# Antibody Fv against a Desulfovibrionaceae plasmid stabilization system protein

The target is a plasmid stabilization system protein from Desulfovibrionaceae, possibly one domain of it. The binder is an antibody Fv, with each chain numbered sequentially from its first residue.

Target sequence: MLIKWAESAHRDIAAILRYFIEIQEKDVGQHLVKRLFATVDILAEFPNSGRPGQVKGTRELVIPDQSYVLVYKVTDHVEIARVLHSRQRWP

Starting design: VH: EVKLVESGGGLVKPGGSLKLSCAASGFTISDSIMSWVRQTPEKRLEWVATIYLPYGVIYSLDSVKGRFTFFRDNARNTLYLQMSSLRSEDTAMYFCSRKEISIELAYWGQGTLVTVSS VL: DVLMTQTPLSLPVGLGDQASISCRSSQSLLLSPDFNLLEWYLQKPGQSPKLLIYKASNRFSGVPDRFSGSGSGTDFTLKISRVEAEDLGVYYCFQGLLDPSTFGGGTKLEIK

This is the structural model for those sequences.
Amino acid sequence: MLIKWAESAHRDIAAILRYFIEIQEKDVGQHLVKRLFATVDILAEFPNSGRPGQVKGTRELVIPDQSYVLVYKVTDHVEIARVLHSRQRWP
Amino acid sequence: EVKLVESGGGLVKPGGSLKLSCAASGFTISDSIMSWVRQTPEKRLEWVATIYLPYGVIYSLDSVKGRFTFFRDNARNTLYLQMSSLRSEDTAMYFCSRKEISIELAYWGQGTLVTVSS
Amino acid sequence: DVLMTQTPLSLPVGLGDQASISCRSSQSLLLSPDFNLLEWYLQKPGQSPKLLIYKASNRFSGVPDRFSGSGSGTDFTLKISRVEAEDLGVYYCFQGLLDPSTFGGGTKLEIK
Repeated sequence: MLIKWAESAHRDIAAILRYFIEIQEKDVGQHLVKRLFATVDILAEFPNSGRPGQVKGTRELVIPDQSYVLVYKVTDHVEIARVLHSRQRWP
Repeated sequence: EVKLVESGGGLVKPGGSLKLSCAASGFTISDSIMSWVRQTPEKRLEWVATIYLPYGVIYSLDSVKGRFTFFRDNARNTLYLQMSSLRSEDTAMYFCSRKEISIELAYWGQGTLVTVSS
Repeated sequence: DVLMTQTPLSLPVGLGDQASISCRSSQSLLLSPDFNLLEWYLQKPGQSPKLLIYKASNRFSGVPDRFSGSGSGTDFTLKISRVEAEDLGVYYCFQGLLDPSTFGGGTKLEIK
């Protein structure tokens, strides 16, 4: 299944990486990005593997071994909408 | 059609420098995840680096950190590997590769040979 | 580092024979149920490596169905049901899940 990225998801990733640089934990941010892309690969094959999301019409999948969640939509493609910390307020 | 062409390899003495190019066509590198992989004379394959170009995130082998730097020219759709302080163990055929969904090294170029020798 | 151990290192076969190549990872490559990030590559003489199998068992486009991948977690196998001359070369397993990414040492498939 095709994967598309919302601009908001790109902004979330950039903000997460900046945060880890600022707290001198760059390696943690790099590991998260690697896991994030592997998790997106799961959705390309198994788009319904996430739970129903907090926002109507969305689904949520936890990034394995990380405290982050992918928020996404499934139509004729998978659209990655947000990348949020699991304790982050959402919506 | 996705196509990758490496260039810039050559013979260099220990401590020398080389700049490798990975010219891409059929896709836009600025949206891509790209890797460098090298093959030693003994035919062992070794991952060197992965670059998450949309975010500027770079992973690389510890043994090349501080000696290899990675950058791109979006106008030329080309990824570069600047090598410095080269050692004999850096002797290899260098390939660039593009990730696809669920495939880390989906497309490969033909490689460019780097020989580090006294 | 994740050690990827391939066996055998050299596999002489007759044309039409079945071939079997093992790859063992020092750490699990299972990301989620039924999702193993393990890839197989073939490098024919004078060529760059070419993808055969991704996610342990999925054939890449254009790869003949005589190639099959299996396994999960740490133990993986590539099988060729009827070896042809074009299958000769060096086979590598690869993981890109764990940092650093690592290849197996290679298995040379050759005519006996």

All structures here are computed models, and every change in binding is a prediction, not a measurement.

## VL Ser32→Tyr + VL Gly96→Leu

Both mutations are in the light chain, Ser32 in CDR-L1 and Gly96 in CDR-L3. In the starting design Ser32 makes only slight contact with the target's Ile42, and Gly96 only slight contact with its Lys34. Introducing the pair is predicted to raise binding to the target, so both mutations enter the working design. Tyr32 now packs against target Ile42, Ser49 and Leu61, and its side chain hydrogen-bonds to the backbone of Ser49. Leu96 still makes little contact. The gain probably owes something to the larger aromatic side chain at 32, but the two changes are not separated.

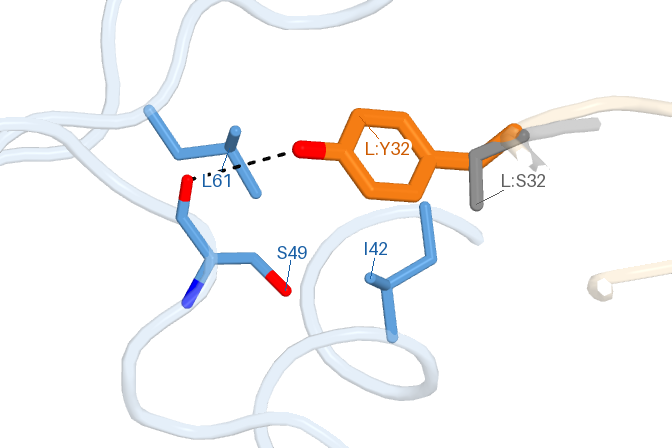
VL Ser32→Tyr near target Ile42, Ser49 and Leu61, with the old side chain in gray, the new one in orange and the target's residues in blue. Throughout, dashed lines are the polar contacts of just the one model drawn; some don't hold up in repeat predictions, and the text doesn't count them.

## VL Leu31→Phe

Leu31, in CDR-L1, packs on target Arg35, Ala38, Ile42 and Pro64. Under the Phe31 variant, interaction with the target is predicted to be disfavoured, and the working design keeps Leu31. Phe31 holds on to Ala38, Ile42 and Pro64 and adds Thr39, but loses Arg35. Nearby, VL Tyr32 no longer packs on Ser49, nor VL Phe35 on Asp41. Since Phe31 remains well buried in target contacts, these shifts don't clearly explain the result.

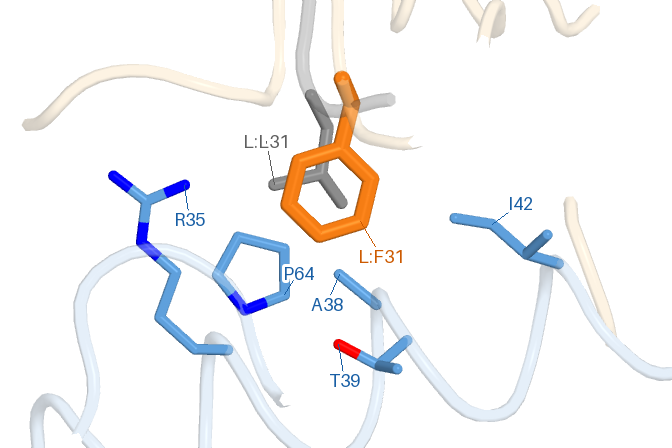
VL Leu31→Phe near target Arg35, Ala38, Thr39, Ile42 and Pro64.

## VH Tyr55→Pro + VH Ile101→Leu + VH Ser102→Gly

Tyr55, in CDR-H2, hydrogen-bonds to target His10 and packs on His10, Ile13, Leu17 and Phe37. In CDR-H3, Ile101 packs on target Ile3, while the backbone of Ser102 hydrogen-bonds to Asp41. The triple variant is set against the working design, and its predicted binding is inferior, so none of the three is kept. Pro55 packs only on target Ala14. Leu101 keeps Ile3 and adds Ala44, and Gly102 keeps its backbone hydrogen bond. The likeliest weakness is the loss of Tyr55's aromatic ring and hydrogen bond, though the round can't assign blame to one mutation.

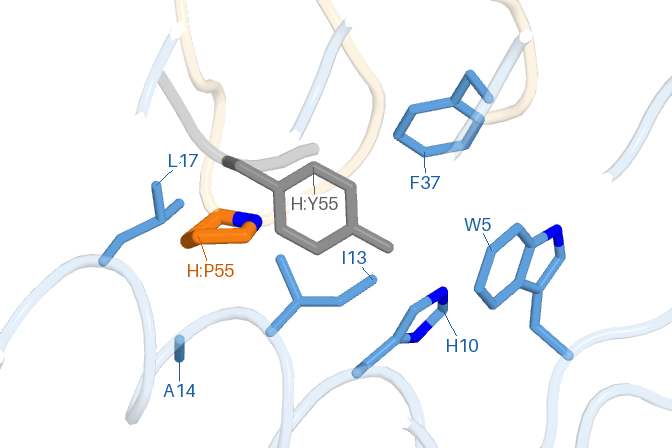
VH Tyr55→Pro near target Trp5, His10, Ile13, Ala14, Leu17 and Phe37.

## VL Leu98→Val + VL Asp99→Ser

These neighbours sit in CDR-L3. Leu98 makes slight contact with target Lys34, while Asp99 forms a salt bridge with Lys34 and a hydrogen bond to His31. If we introduce both mutations, what we expect to see is looser binding, and the working design stays unchanged. Val98 has no steady contact with the target, and Ser99 only grazes Lys34. Serine has no charge to offer a lysine, which probably contributes, although Leu98 changes at the same time.

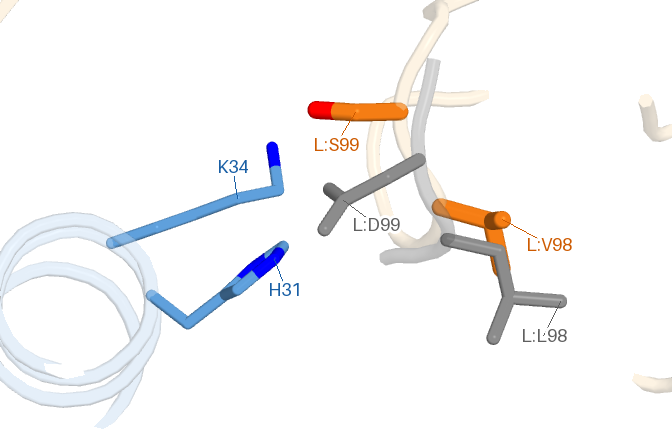
VL Leu98→Val and Asp99→Ser near target His31 and Lys34.

## VH Tyr59→Phe

Tyr59 is in CDR-H2, where it packs on target Lys34. Its hydroxyl makes no hydrogen bond to the target in the working design. Introducing Phe59 is predicted to raise binding to the target, and the mutation is carried forward. Phe59 packs on Gln30 and His31 as well as Lys34. Two hydrogen bonds elsewhere disappear, from the backbone of VH Ile58 to Gln30 and from VL Ser101 to Lys34. A plausible reading is that the ring matters here more than the hydroxyl, and that the wider packing outweighs those losses.

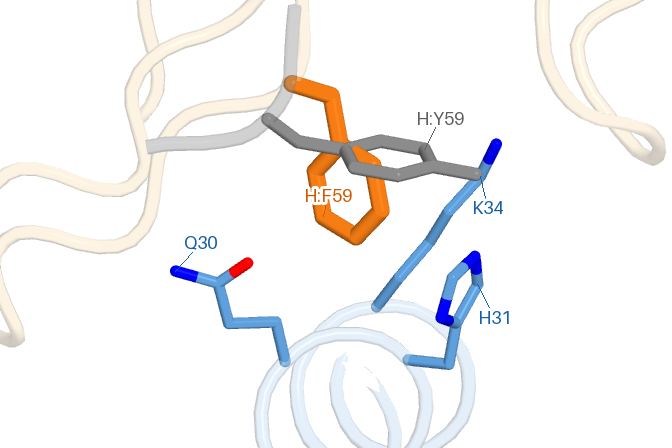
VH Tyr59→Phe near target Gln30, His31 and Lys34.

## VH Val57→Met + VL Leu97→Gln

Val57, in CDR-H2, packs on target Leu17, Gln30 and Val33. Leu97, in CDR-L3, makes light contact with Lys34 and Arg35. Under this double variant, interaction with the target is predicted to be disfavoured, and the working design keeps both original residues. Met57 packs on the same three target residues as Val57, and Gln97 gains a hydrogen bond to Arg35. Meanwhile VH Tyr52 loses its packing on Val33 and Lys34, and VL Leu31 loses Arg35. The longer methionine may disturb its neighbours, but the paired changes leave this uncertain.

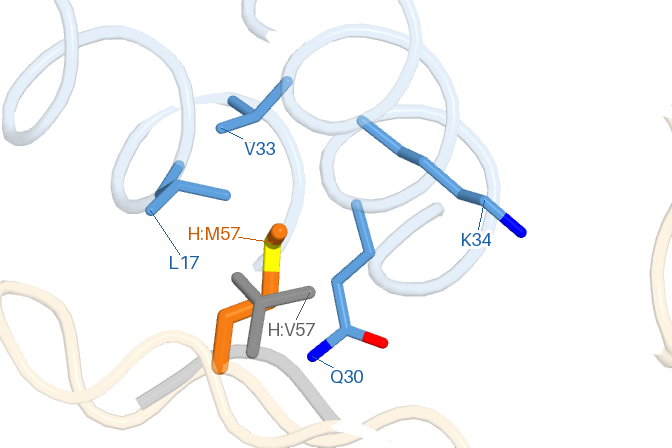
VH Val57→Met near target Leu17, Gln30, Val33 and Lys34.

## VH Ile101→Leu + VL Leu31→Ser + VL Asn58→Lys

In the current working design, Ile101 of CDR-H3 packs on target Ile3, Asp41 and Ala44. Leu31 of CDR-L1 packs on Arg35, Ala38, Ile42 and Pro64, and Asn58 of CDR-L2 makes slight contact with Glu45. The triple variant is set against the working design, and its predicted binding is inferior; all three mutations are dropped. Leu101 keeps only Ile3, Ser31 has just a light touch on Arg35, and Lys58 finds no steady partner. Small, polar serine is a poor replacement for leucine beside Ala38, Ile42 and Pro64, which probably accounts for part of the drop.

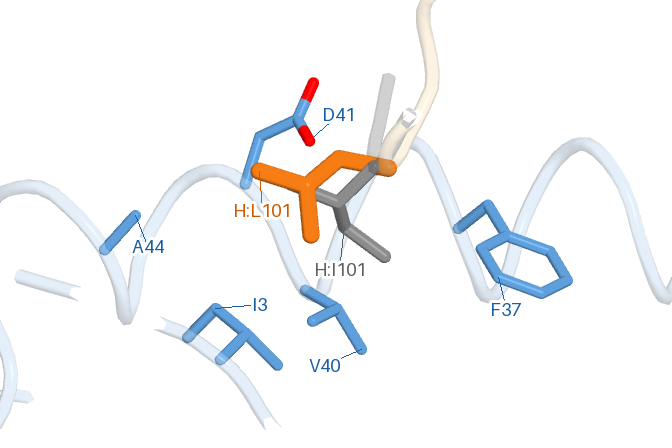
VH Ile101→Leu near target Ile3, Phe37, Val40, Asp41 and Ala44, with the old binder laid onto the new pose.

## VH Lys99→Tyr + VL Tyr32→His

Lys99, in CDR-H3, forms a salt bridge with target Asp41. Tyr32, in CDR-L1, packs on Ile42, Ser49 and Leu61. If we introduce both mutations, what we expect to see is much looser binding, and the working design stands. The model doesn't settle on a reliable placement for this variant, so its new contacts can't be read. Tyr99 lacks the positive charge that pairs with Asp41, a probable cost, but the effect of His32 is not isolated.

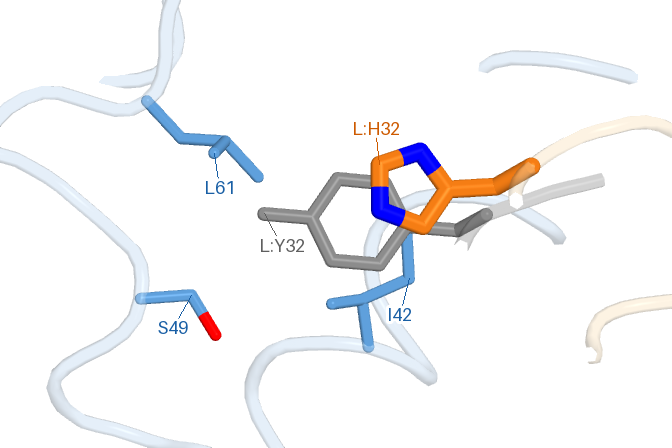
VL Tyr32→His near target Ile42, Ser49 and Leu61.

## VL Phe35→Leu

Phe35, in CDR-L1, packs on target Asp41, Ile42 and Phe46. Introducing Leu35 is predicted to lower binding to the target by a large margin, so Phe35 stays. Leu35 packs on Ile42 alone. VL Leu31 also loses Arg35, and VL Tyr32 loses Leu61. As this is a single mutation, the drop belongs to it, and the likely reason is that leucine is smaller than phenylalanine and has no aromatic ring.

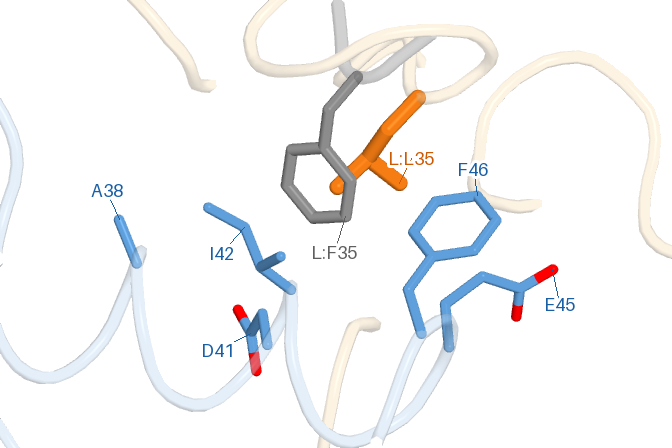
VL Phe35→Leu near target Ala38, Asp41, Ile42, Glu45 and Phe46.

## VH Ile101→Tyr + VH Glu104→Ser + VL Leu31→Phe

Ile101, in CDR-H3, packs on target Ile3, Asp41 and Ala44. Glu104, in the same loop, has no steady contact with the target. Leu31, in CDR-L1, packs on Arg35, Ala38, Ile42 and Pro64. Under the triple variant, interaction with the target is predicted to be favoured, and all three mutations join the working design. Tyr101 keeps Ile3 and Ala44, and its side chain hydrogen-bonds to the backbone of Ile3. Phe31 keeps all of leucine's contacts and adds Thr39, whereas Ser104 makes no steady contact. The added polar and aromatic contacts may both help. Phe31 alone was unfavourable in an earlier background, so its benefit may depend on its surroundings.

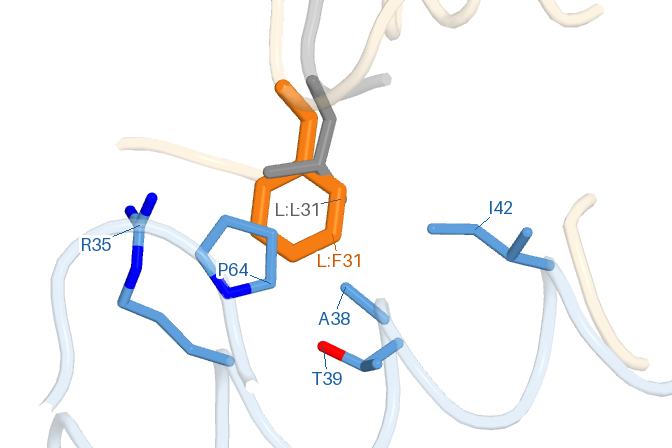
VL Leu31→Phe near target Arg35, Ala38, Thr39, Ile42 and Pro64.

## VH Tyr55→Met

Tyr55, in CDR-H2, now hydrogen-bonds to target His10 and packs on Ile13, Leu17 and Phe37. The Met55 variant is set against the working design, and its predicted binding is far inferior, so Tyr55 remains. Met55 still packs on Trp5, His10, Ile13 and Phe37, so it is hardly short of neighbours. What it can't supply is tyrosine's hydroxyl or aromatic ring, and the hydrogen bond to His10 is gone. That is the likely cost.

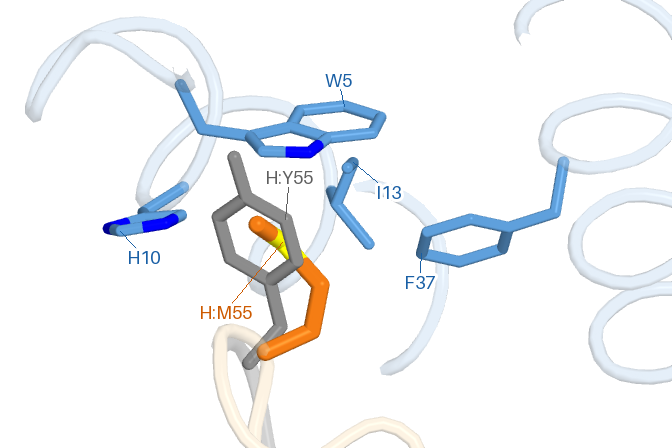
VH Tyr55→Met near target Trp5, His10, Ile13 and Phe37, with the old binder laid onto the new pose.

## VH Tyr55→Asp + VH Phe59→Trp + VL Leu98→Asp

Tyr55 has the His10, Ile13, Leu17 and Phe37 contacts just described. Phe59, also in CDR-H2, packs on target Gln30, His31 and Lys34, and in CDR-L3 the backbone of Leu98 hydrogen-bonds to Lys34. If we introduce all three mutations, what we expect to see is much looser binding, and the working design is unchanged. The model gives no trustworthy placement from which to read new contacts. Charged aspartate is a poor match for the nonpolar neighbours of Tyr55, a likely contributor, but the three effects can't be separated.

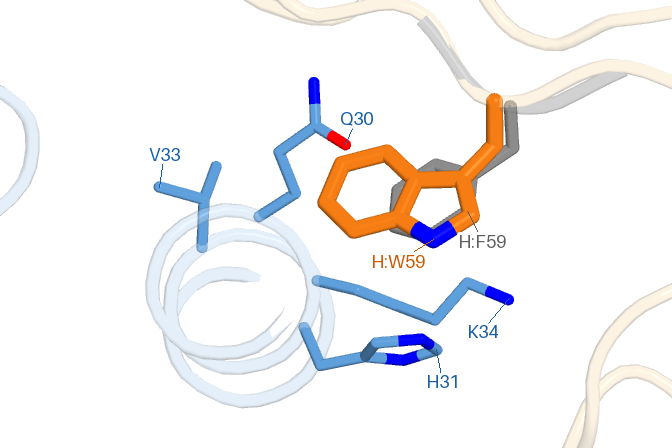
VH Phe59→Trp near target Gln30, His31, Val33 and Lys34, with the variant laid onto the earlier design's pose.

## VH Tyr52→Val + VL Phe31→Leu

Tyr52, in CDR-H2, packs on target Val33, Lys34 and Phe37. Phe31, in CDR-L1, packs on Arg35, Ala38, Thr39, Ile42 and Pro64. Introducing the pair is predicted to lower binding to the target sharply, so both aromatics stay. Val52 reaches only Phe37, and Leu31 loses Arg35 and Thr39. VL Asp99 gains a salt bridge with Lys34, yet the prediction still falls. Both replacements are smaller and lack a ring, which fits the lost packing without showing which one matters more.

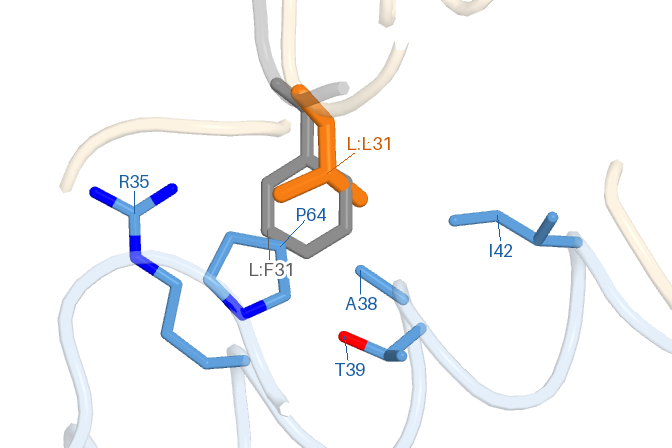
VL Phe31→Leu near target Arg35, Ala38, Thr39, Ile42 and Pro64.

## VL Leu97→Tyr

Leu97, in CDR-L3, makes only light contact with target Lys34 and Arg35. Under the Tyr97 variant, interaction with the target is predicted to be essentially unaffected, and the working design keeps Leu97. Tyr97 packs on Arg35 and Ala38, its side chain hydrogen-bonds to Arg35, and its backbone hydrogen-bonds to Lys34. The contacts don't explain why these additions bring no predicted gain.

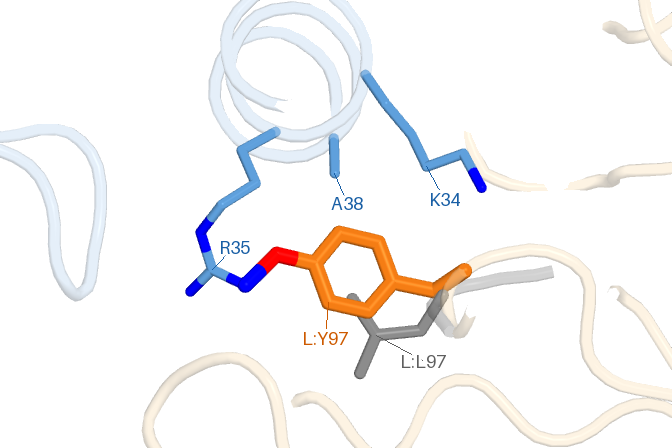
VL Leu97→Tyr near target Lys34, Arg35 and Ala38.

## VL Lys55→Gly + VL Asp99→Glu

Lys55, in CDR-L2, forms a salt bridge with target Glu45. Asp99, in CDR-L3, lies close to His31 and Lys34 but touches them only lightly. The double variant is set against the working design, and its predicted binding is indistinguishable, so neither mutation is adopted. Gly55 has no steady contact, while Glu99 hydrogen-bonds to His31 and packs on Lys34. The longer acid may compensate for the lost salt bridge, or that bridge may matter little.

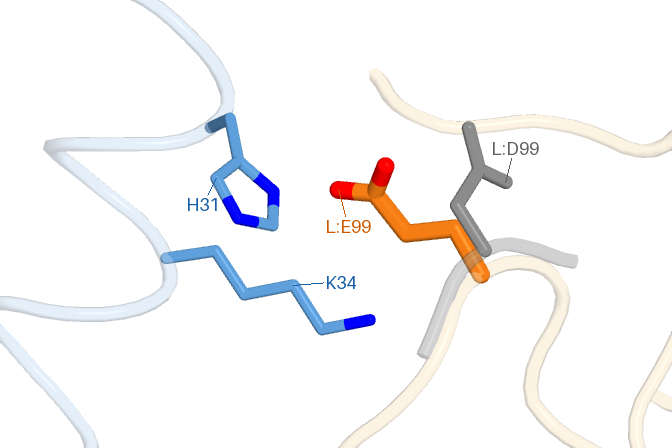
VL Asp99→Glu near target His31 and Lys34.

## VH Lys99→Arg + VH Ser102→Asn

Both residues are in CDR-H3. Lys99 forms a salt bridge with target Asp41, and Ser102 makes slight contact with Asp41 and Glu45. If we introduce both mutations, what we expect to see is much looser binding, and the working design keeps Lys99 and Ser102. Yet Arg99 retains the salt bridge, and Asn102 packs on Asp41 and hydrogen-bonds to it through both backbone and side chain. The listed contacts offer no explanation for the drop.

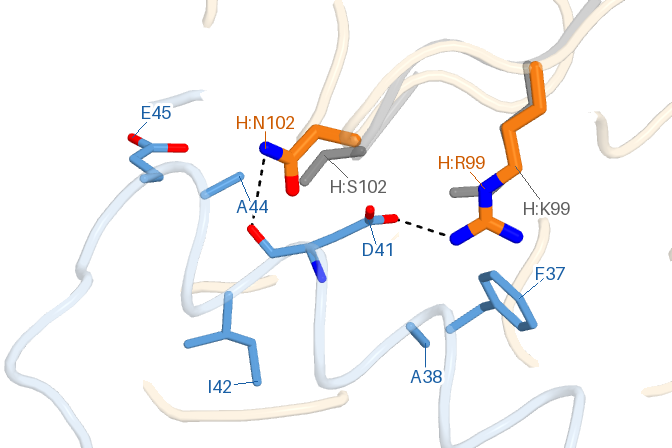
VH Lys99→Arg and Ser102→Asn near target Phe37, Ala38, Asp41, Ile42, Ala44 and Glu45.

## VH Tyr55→Thr + VH Val57→Leu + VL Tyr32→Ser

Tyr55 hydrogen-bonds to target His10 and packs on Ile13, Leu17 and Phe37. Val57, also in CDR-H2, packs on Leu17, Gln30 and Val33, and Tyr32 of CDR-L1 packs on Ile42 and Leu61. Introducing all three is predicted to lower binding to the target by a large margin, and none is kept. Thr55 packs only on Phe37, Leu57 only on Val33, and Ser32 barely meets Ile42 and Pro64. Losing two aromatic side chains at once is a likely cause, though the share of each mutation is unknown.

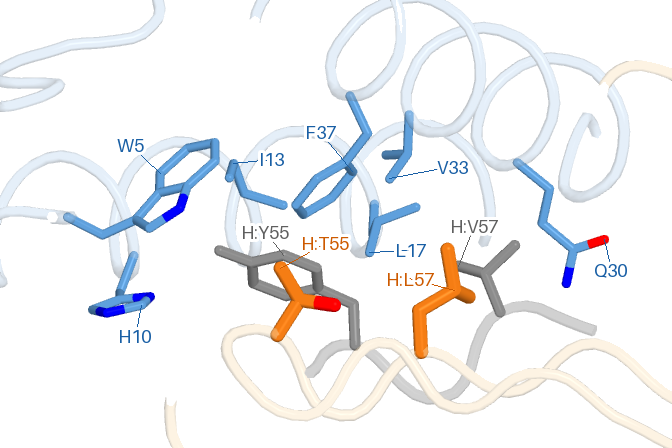
VH Tyr55→Thr and Val57→Leu near target Trp5, His10, Ile13, Leu17, Gln30, Val33 and Phe37.

## The final design

The overall best is the working design set by VH Ile101→Tyr + VH Glu104→Ser + VL Leu31→Phe, which also carries VL Ser32→Tyr, VL Gly96→Leu and VH Tyr59→Phe. It is predicted to bind far better than the starting design, and its modelled interface is confident.

Final design: VH: EVKLVESGGGLVKPGGSLKLSCAASGFTISDSIMSWVRQTPEKRLEWVATIYLPYGVIFSLDSVKGRFTFFRDNARNTLYLQMSSLRSEDTAMYFCSRKEYSISLAYWGQGTLVTVSS VL: DVLMTQTPLSLPVGLGDQASISCRSSQSLLFYPDFNLLEWYLQKPGQSPKLLIYKASNRFSGVPDRFSGSGSGTDFTLKISRVEAEDLGVYYCFQLLLDPSTFGGGTKLEIK

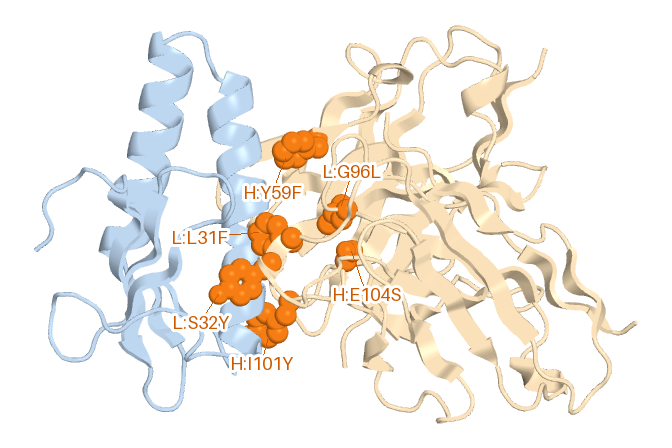
The whole final complex, with the target in pale blue, the binder in pale orange and the side chains that differ from the start as orange spheres.

## What this target wants from a binder

The predictions favor aromatic side chains across a largely nonpolar surface that has charged residues around it. The clearest cases are VH Tyr55 and VL Phe35, since a single change at either, to methionine or leucine, is expected to cost a great deal. At VH 55 the ring and the hydrogen bond to target His10 both look worth keeping; proline, aspartate and threonine also fare badly there, though always alongside other mutations.

At VH 59, phenylalanine is favored over tyrosine, while tryptophan appears only in a failed combination. Aromatics at VH 52 and VL 32 also look valuable, but no single mutation proves it. Tyrosine at VH 101 and phenylalanine at VL 31 are best treated as part of a set, because Phe31 on its own was unfavourable earlier.

Charge calls for more caution. Lysine at VH 99 suits target Asp41, yet arginine keeps that salt bridge in a much weaker double variant, so a salt bridge alone is no guarantee. An acid at VL 99 suits target His31 and Lys34, with aspartate and glutamate both tolerated in the variants tried. VL Lys55 may be dispensable, and VL 97 accepts tyrosine without a predicted gain.

The predictions advise against trading the central aromatics for small, polar or merely flexible side chains, and against judging a mutation by how many contacts it adds.